The binder covers a patch on an amidinotransferase from Pseudomonadota where two stretches of β-strand lie beside a helix. The strands offer backbone groups for hydrogen bonding, while the helix presents a mix of small nonpolar and larger polar side chains.

Target sequence: MTASPLIMMVDPAHYEVSYQINPWMEPGTWAADSQANGERARASFAALRSALTGAGARVTTVAGIAGLPDMVFPANAAVVLDRRVLVARFAWPQRQGETDAFVETFAALARHNIIEEVATFPEDSVHEGAGDAIWDQRRRFFWAGHGQRTNLAGVHAVEDFFRQKTVRLELATPDYYHLDTCFCPLSGGHVLYYPKAFTEEGLRTIEAHVAPEQRIVASDEDAAALCVNAVNLGRTVVMAKAPPALRARLEAAGYEVREVDLGPFILSGGAAYCMTLRLDRSSDPA

Starting design, a 90-residue minibinder: MKKVPLDNPKKIYSDEEAERKIKEAIKEAIEMLKSYPVGGEVFKPLSKKGQLLSVAVVKIGEDEKRDKVIVLVYKDNKEHTKEITADKDN

The two are predicted to dock like this:
């Protein structure tokens, strides 16, 4: 018996681009048209939520907090598996207040019987959540990004807490600073990824685990549009607007593509996957 | 790694302050739900330092002028539920 996917999202009422901690952010561009940007963000958020529910997911929306605009990117809130939650420790001061906010959120979700256990990463670690730890349901391990916003102590904490294998991928560039911006495993065993985001060793590791016919290589245009930052729900892939060639390749591989205009969130370097957190992934065999 | 306690060992908010925060949270959640379809849910965590306090509001119906919601309040390890009909224009 397969339960419906359960996704947490954070309402964008407090979202803005007010600081720069990655190359995508331009606070001046946001400030120049802040009211219209806020309105477009609310519309984009609603469209993404609708695409996800239309694809069969339940969405639980959490209210944001004024002064913590990046809470709208809950992929960085925690790593979640088997109803157990390991809450992120952020690299940059601007996001560090989110840890306590998400601890409170997940504790409350436990009272609603959505999850069973909440913990935080060790003090010697930095780990920015499911953006750097992506469960591969078919292969039954975590793909673990590191080297930009997650250190090896954080990767070890994921292994220890969940008692699951990790396959480590070192990220080579600050442009693609979380694994989720450049790597998307799909239900059929395909992996959509942007090779230039990885070290040479990282690429060899991907190729050791992903058969040639399962490799869907993103172009520079695909990566710049953050199309690799996608949510996969069964046969459906929900993503930012994609170049036609990428859409065609995904469809040829057997996936239904649903595109959403996520421009307002791409102004912070986040797209579909970044705006979601799966709460329902399990290590049990399907 | 530190486990987060899930019991309610402390009372941080007075009963009066908790009720005020609950009322504010319900009002804010209903406002957010105006743009959501039926089945939409908003969760507002109000917990502080081990006191578990939260509000969940689910849209269960709507017409042109009104939304119908179920409100779930978690306080002192107990769930309280209430149905509310809210005006979309206010």
């Amino acid at each position: 018996m397969t339960a419906s996917p359960l996704i947490m999202m954070v309402d964008p009422a407090h979202y803005e681009v007010s600081y720069q901690i990655n190359p995508w952010m331009e606070p001046g561009t946001w400030a120049a048209d802040s009211q219209a940007n806020g309105e477009r963000a609310r519309a984009s958020f609603a469209a993404l939520r609708s695409a996800l529910t239309g694809a069969g997911a339940r969405v639980t929306t959490v209210a944001g907090i004024a002064g913590l605009p990046d809470m709208v990117f809950p992929a960085n809130a925690a790593v979640v598996l088997d109803r157990r939650v390991l809450v992120a420790r952020f690299a940059w001061p601007q996001r560090q207040g989110e840890t306590d906010a998400f601890v409170e959120t997940f504790a409350a979700l436990a009272r609603h019987n959505i999850i069973e256990e909440v913990a935080t990463f060790p003090e010697d670690s930095v780990h920015e959540g499911a953006g750097d730890a992506i469960w591969d349901q078919r292969r039954r391990f975590f793909w673990a990004g590191h080297g930009q916003r997650t250190n090896l102590a954080g990767v070890h904490a994921v292994e220890d807490f969940f008692r699951q294998k990790t396959v480590r991928l070192e990220l080579a560039t600050p442009d693609y600073y979380h694994l989720d911006t450049c790597f998307c495993p799909l239900s059929g065993g395909h992996v959509l990824y942007y090779p230039k985001a990885f070290t040479e060793e990282g690429l060899r590791t991907i190729e050791a685990h992903v058969a040639p016919e399962q490799r869907i290589v993103a172009s520079d245009e695909d990566a710049a549009a953050l199309c690799v930052n996608a949510v996969n729900l069964g046969r459906t892939v929900v993503m930012a607007k994609a170049p036609p060639a990428l859409r065609a390749r995904l469809e040829a591989a057997g996936y239904e593509v649903r595109e959403v205009d996520l421009g307002p969130f791409i102004l912070s370097g986040g797209a579909a996957y970044c705006m979601t957190l799966r709460l329902d992934r399990s290590s049990d065999p399907a | 790694m530190k486990k987060v306690p899930l019991d309610n060992p402390k009372k941080i908010y007075s009963d009066e302050e908790a009720e005020r925060k609950i009322k504010e949270a319900i009002k804010e959640a209903i406002e957010m739900l105006k743009s959501y379809p039926v089945g939409g849910e908003v969760f507002k965590p109000l917990s502080k330092k081990g006191q578990l306090l939260s509000v969940a509001v689910v849209k269960i119906g709507e017409d042109e002028k009104r939304d119908k919601v179920i409100v779930l309040v978690y306080k002192d390890n107990k769930e309280h539920t209430k149905e509310i009909t809210a005006d979309k224009d206010n």

All structures and binding outcomes here are computed, and none is measured. Each mutant is made from the best design so far and compared with it. The starting design has no reliable modelled position on the target, so its contacts are unknown.

## Mutant 1: Asn77Thr

The swap puts a β-branched threonine at binder loop residue Asn77, which has no known partner. On evaluation, this mutant is predicted to bind about as strongly as the start. Its placement is still uncertain, and the swap is set aside.

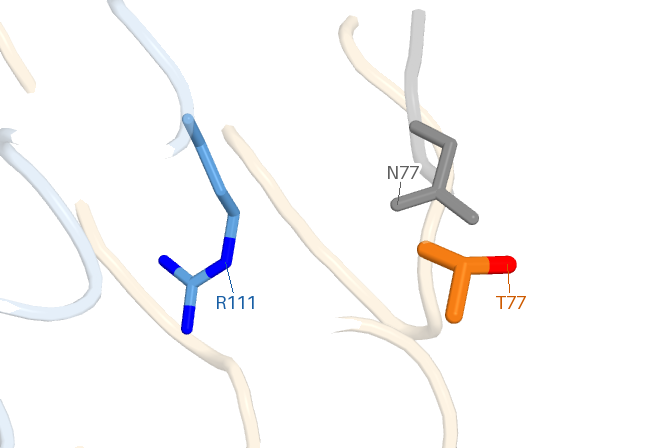
Asn77Thr near target Arg111, with the old side chain gray, the new one orange and the target blue. In every panel, a dashed line is a polar contact in that particular model; the text goes by what most predictions agree on, which may be fewer bonds.

## Mutant 2: Pro45Leu

Leucine replaces Pro45 in the binder's first strand, where contacts are undefined. The variant is dropped, with worse predicted binding. No dependable complex emerges, though the proline ring may hold a useful backbone shape.

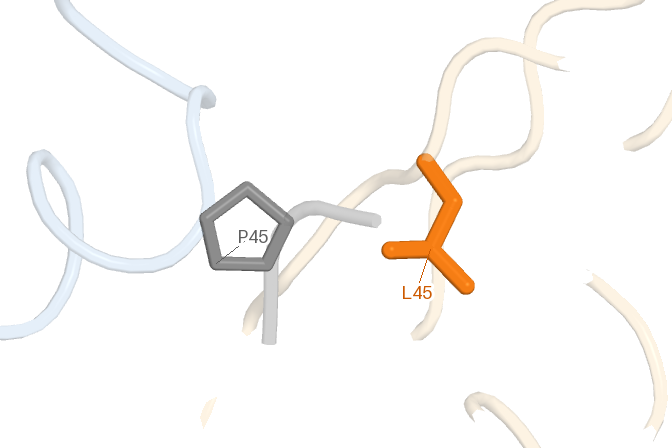
Pro45Leu, with the old binder laid onto the new pose and no target residue close enough to draw.

## Mutant 3: Leu6Phe

Leu6, in the binder's as yet unplaced N-terminal loop, becomes a larger aromatic residue. Predicted affinity turns out lower, so leucine stays. The ring may be too bulky, but there are no trustworthy contacts to confirm this.

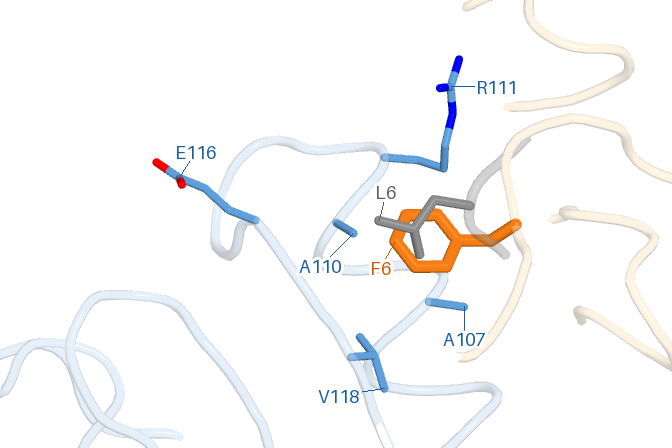
Leu6Phe with target Ala107, Ala110, Arg111, Glu116 and Val118.

## Mutant 4: Asn77Asp

Binder Asn77, still without an assigned partner, gains a negative charge with little change in shape. Computed affinity reads as flat, and the complex stays unresolved. Neither polar replacement seems to matter in this loop, and asparagine remains.

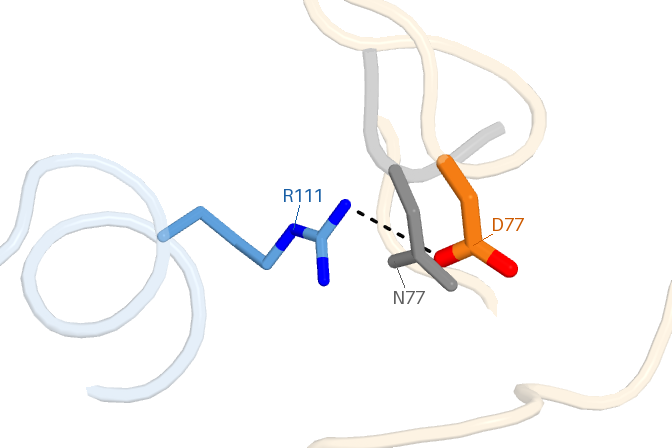
Asn77Asp near target Arg111.

## Mutant 5: Pro45Ile

Binder Pro45, its contacts unknown, now becomes isoleucine, which usually suits strands. The predicted verdict is worsened binding, and proline is retained. The mutant cannot be placed reliably, but losses with both leucine and isoleucine suggest that nonpolar bulk cannot stand in for proline's geometry.

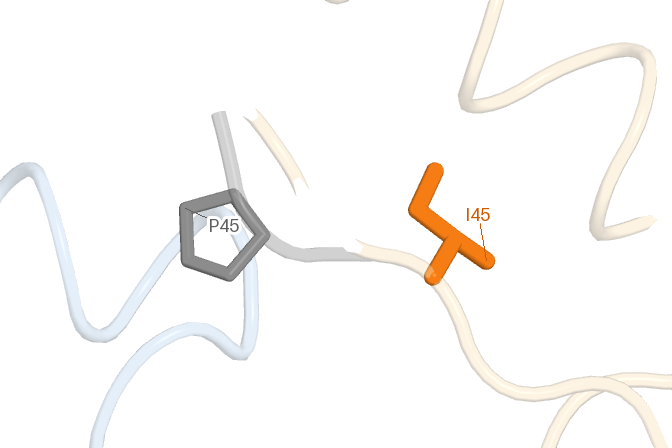
Pro45Ile, with the old binder overlaid on the new pose and no target residue in drawing range.

## Mutant 6: Lys44Arg

Lys44, in the binder's first strand and with no known partner, trades its amine for a guanidinium group. Given this swap, binding is expected to be essentially unaltered. Keeping the positive charge in a different shape leaves the pose unsettled, and the swap is not kept.

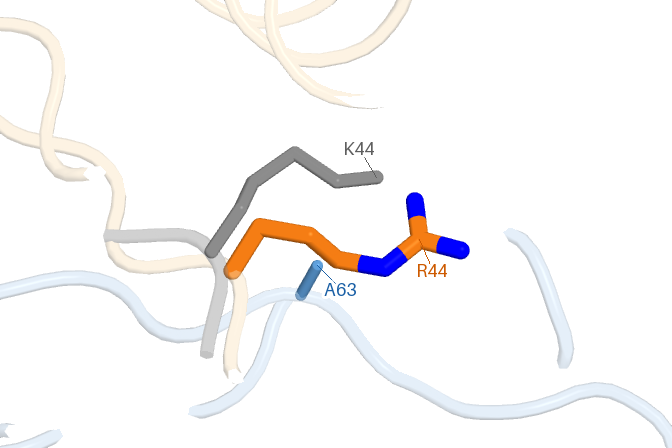
Lys44Arg beside target Ala63.

## Mutant 7: Glu41Lys

This swap reverses the charge at binder Glu41, a first-strand residue with undefined contacts. The mutant is predicted to bind about as strongly as the start, which remains the best design so far. Lys41 forms a backbone hydrogen bond with target Thr61, a type of bond that requires neither charge.

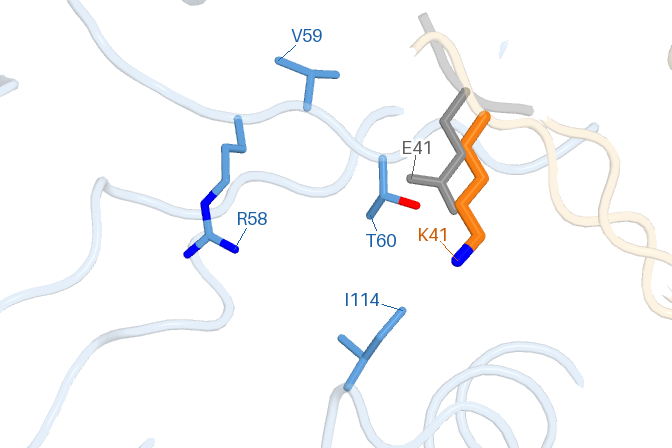
Glu41Lys with target Arg58, Val59, Thr60 and Ile114.

## Mutant 8: Thr85Ile

Thr85, in the binder's fourth strand and without known contacts, loses its hydroxyl but stays β-branched. The variant brings no predicted gain or loss and is left behind. The position may lie away from the interface, although the pose is doubtful.

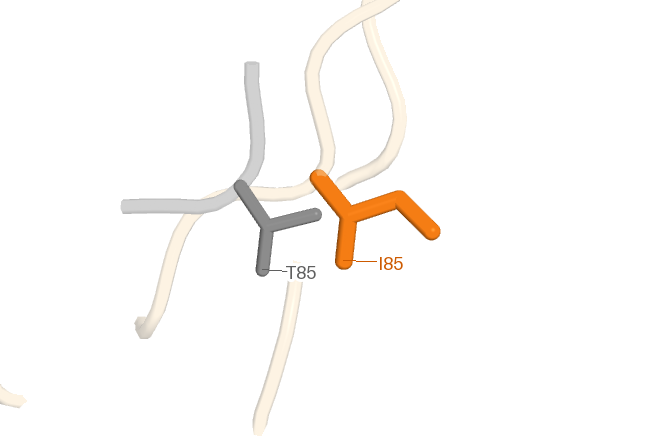
Thr85Ile, with no target residue near enough to show.

## Mutant 9: Leu52Gly

Binder loop residue Leu52, with no established partner, loses its side chain. Predicted affinity turns out higher, making this the best design so far.

The binder now has a defined position, with Gly52 just grazing target Glu104 and Arg111. Such slight contact hardly explains the gain. Glycine may remove an obstruction beside the target helix or let the loop bend more favorably.

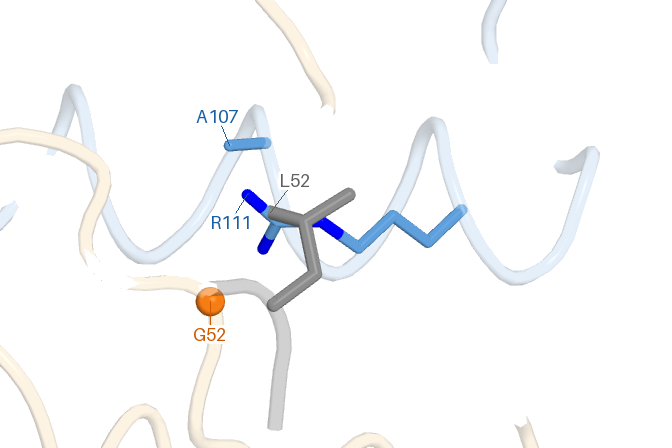
Leu52Gly with target Ala107 and Arg111.

## Mutant 10: Met32Phe/Tyr36Lys/Val42His

Before these swaps, Met32 in the binder's helix rests against target Asp11 and Ala63. Binder loop residue Tyr36 lies against target Arg49 and Thr61 and hydrogen-bonds to that arginine, while Val42 in the binder's first strand brushes Thr61. Computed affinity falls sharply, and the set is discarded.

The binder loses its defined position. Lysine might repel target Arg49, or the new rings might crowd the interface, but no single swap can be blamed.

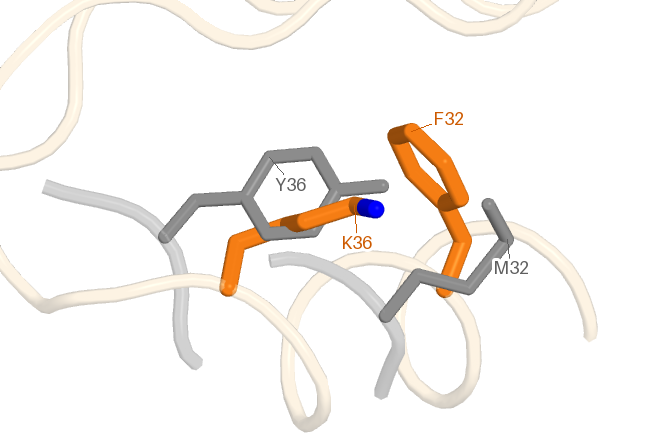
Tyr36Lys and Met32Phe, with the old binder laid onto the new pose and no target residue close enough to draw.

## Mutant 11: Ala56Phe

Ala56, in the binder's second strand, sits against target His112 and is replaced by phenylalanine. The predicted verdict is improved binding, and the swap joins Leu52Gly.

Phe56 lightly touches target Arg58, Thr60 and His112. Binder Glu79 also comes against His112, while binder Tyr36 loses its hydrogen bond to target Arg49. The ring plausibly fills space between the target's strand and helix that alanine cannot reach.

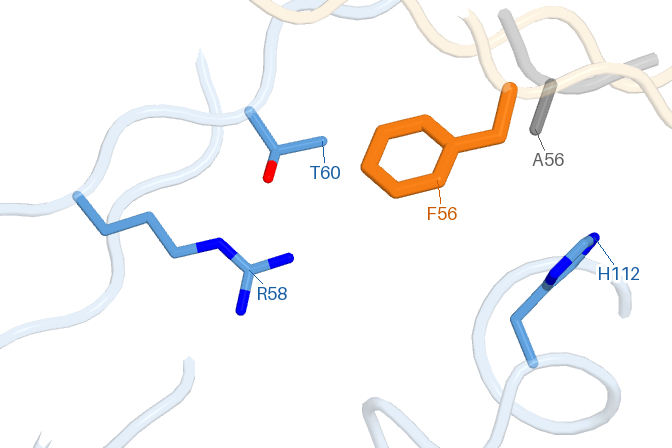
Ala56Phe with target Arg58, Thr60 and His112.

## Mutant 12: Lys2Ile/Leu6Met/Glu41His

In the binder's N-terminal loop, Lys2 pairs backbones with target Thr120, and Leu6 nestles against target Ala107 and Ala110, with a backbone hydrogen bond to Arg111. Binder Glu41 forms a salt bridge with target Arg58, hydrogen-bonds to Thr60 and pairs backbones with Thr61. Given these swaps, binding is expected to be greatly diminished, and none is kept.

No reliable pose survives. Losing the salt bridge is one possible cause, but the swaps are not separated. Glu41Lys is neutral in the starting design, perhaps because that binder has no settled interface to lose.

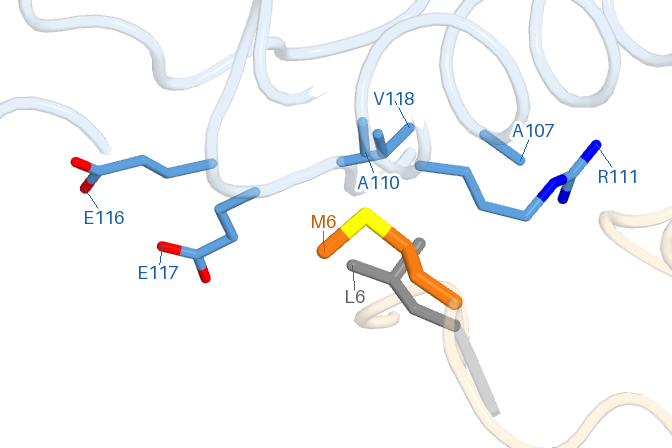
Leu6Met with target Ala107, Ala110, Arg111, Glu116, Glu117 and Val118.

## Mutant 13: Val4Ile

Binder loop residue Val4 touches target Val103 and Val118 and pairs backbones with the latter. With isoleucine here, the binder is predicted to bind about as strongly as the best design so far. The same contacts persist, and binder Glu41 settles against target Thr60. The site seems to tolerate the extra carbon without rewarding it, so valine stays.

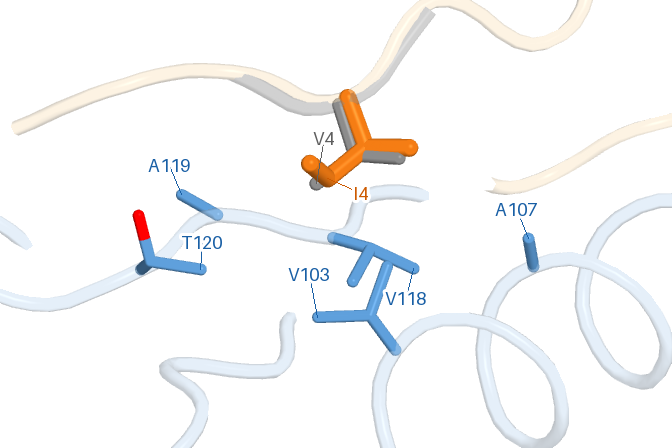
Val4Ile with target Val103, Ala107, Val118, Ala119 and Thr120.

## Mutant 14: Tyr36Asn

Binder Tyr36, now leaning on target Thr61, shrinks to asparagine. The variant shows no predicted gain or loss and is not carried forward. Asn36 gives up that contact for a hydrogen bond to target Arg49, and binder Glu41 gains packing against target Thr60. These changes may roughly cancel.

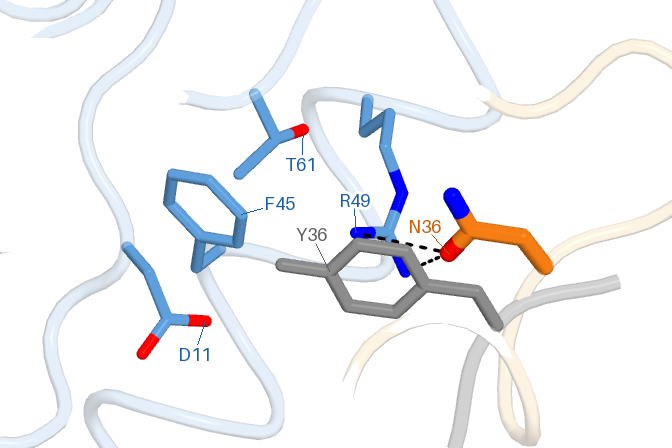
Tyr36Asn with target Asp11, Phe45, Arg49 and Thr61.

## Mutant 15: Lys3Tyr

Binder loop residue Lys3, lying along target Glu117, becomes tyrosine. Predicted affinity turns out about the same, and lysine stays. The ring keeps that contact and also reaches target Ala119 and Phe161. The added packing may only offset a lost attraction between lysine and glutamate.

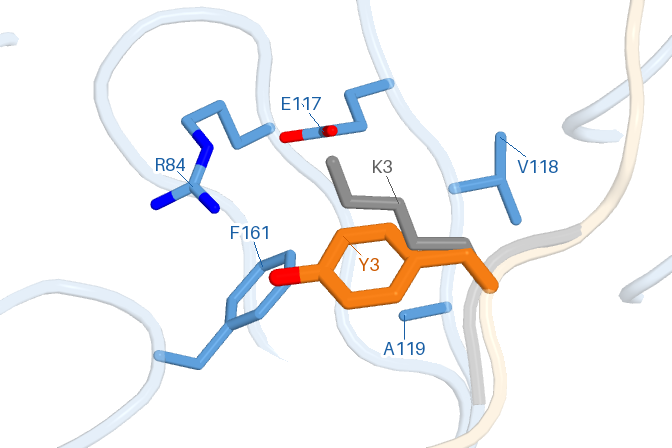
Lys3Tyr with target Arg84, Glu117, Val118, Ala119 and Phe161.

## Mutant 16: Phe43Tyr

The swap adds a hydroxyl to Phe43 in the binder's first strand. This residue pairs backbones with target Thr61 and Ala63 and sets its ring against Ala108, Leu109 and His112 of the target helix. Computed affinity rises sharply, giving a new best design so far.

Tyr43 keeps those contacts and adds a hydrogen bond to His112, while binder Ser54 loses its own bond to that histidine. Binder Glu41 and Val42 gain packing against target Thr60 and Ala63, respectively. The new bond and a more closely seated strand probably account for the gain.

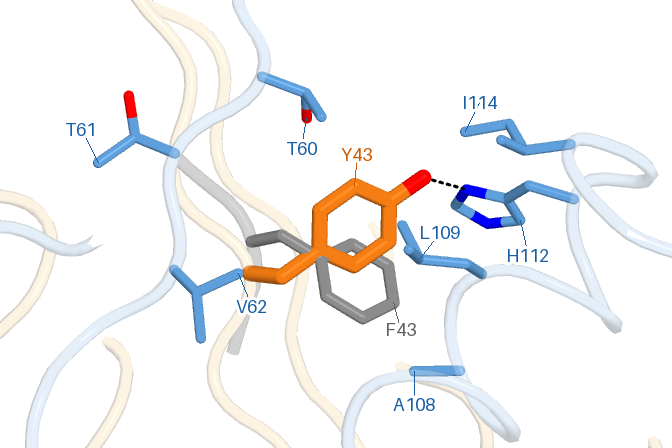
Phe43Tyr with target Thr60, Thr61, Val62, Ala108, Leu109, His112 and Ile114.

## Mutant 17: Tyr43Leu/Lys44Ile/Glu79Ile

These swaps all install aliphatic side chains. Beforehand, binder Tyr43 links the target's strand and helix, and binder Lys44 touches target Ala63. Both Tyr43 and Glu79, in the binder's fourth strand, hydrogen-bond to target His112. The predicted verdict is improved binding, and all three swaps are kept.

Leu43 retains the backbone pairing and the contacts with target Ala108 and Leu109, exchanging His112 for Val62. Ile44 still meets target Ala63, and Ile79 skims target Arg111 and His112. Binder Ser54 regains its bond to His112, and binder Met1 and Glu41 gain packing against target Ala157 and Arg58, respectively. Binder Met32 and Val42 lose contact with Ala63, and binder Tyr36 loses a hydrogen bond to target Asp11.

Better nonpolar fit, with serine satisfying the histidine, may outweigh the losses, but the credit belongs to the set.

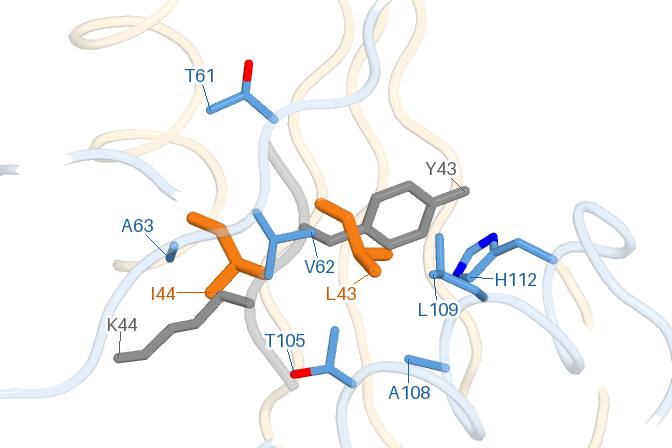
Tyr43Leu and Lys44Ile with target Thr61, Val62, Ala63, Thr105, Ala108, Leu109 and His112.

## The best design overall

Mutant 17 carries Phe43Leu/Lys44Ile/Leu52Gly/Ala56Phe/Glu79Ile relative to the start. It is predicted to bind far better than that design, and its interface is modelled with confidence.

Final sequence: MKKVPLDNPKKIYSDEEAERKIKEAIKEAIEMLKSYPVGGEVLIPLSKKGQGLSVFVVKIGEDEKRDKVIVLVYKDNKIHTKEITADKDN

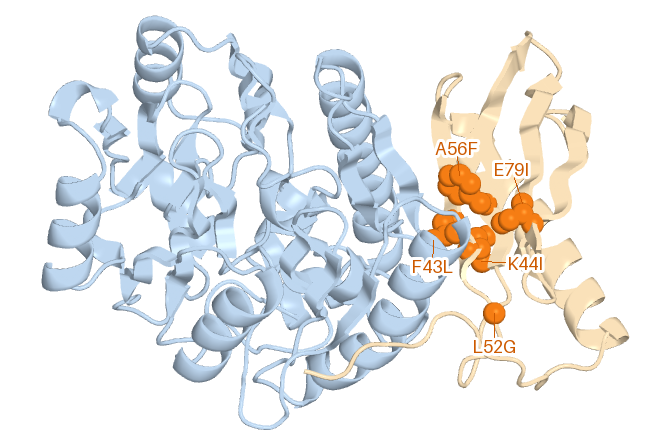
The final complex, with the target pale blue, the binder pale orange and side chains that differ from the start as orange spheres.

## What this target wants

The predictions favor backbone pairing along both target strands: binder Glu41 and Leu43 with target Thr61 and Ala63, and binder Lys2 and Val4 with target Thr120 and Val118. Nonpolar side chains support that pairing. Binder position 43 reaches target Ala108 and Leu109, with tyrosine favored over phenylalanine, and leucine favored when accompanied by Ile44 and Ile79. Valine or isoleucine suits binder position 4, and binder Leu6 covers target Ala107 and Ala110.

Around this core, the favored design sets an acid at binder position 41 against target Arg58. Binder Ser47 and Ser54 supply hydrogen bonds to target Arg111 and His112, respectively, with the rings of binder Phe56 and Tyr74 alongside. The predictions also prefer glycine at binder position 52 and proline at 45, which rests on target Thr105.

They argue against leucine at binder position 52, leucine or isoleucine at 45 and phenylalanine at 6, and strongly against the combinations Met32Phe/Tyr36Lys/Val42His and Lys2Ile/Leu6Met/Glu41His.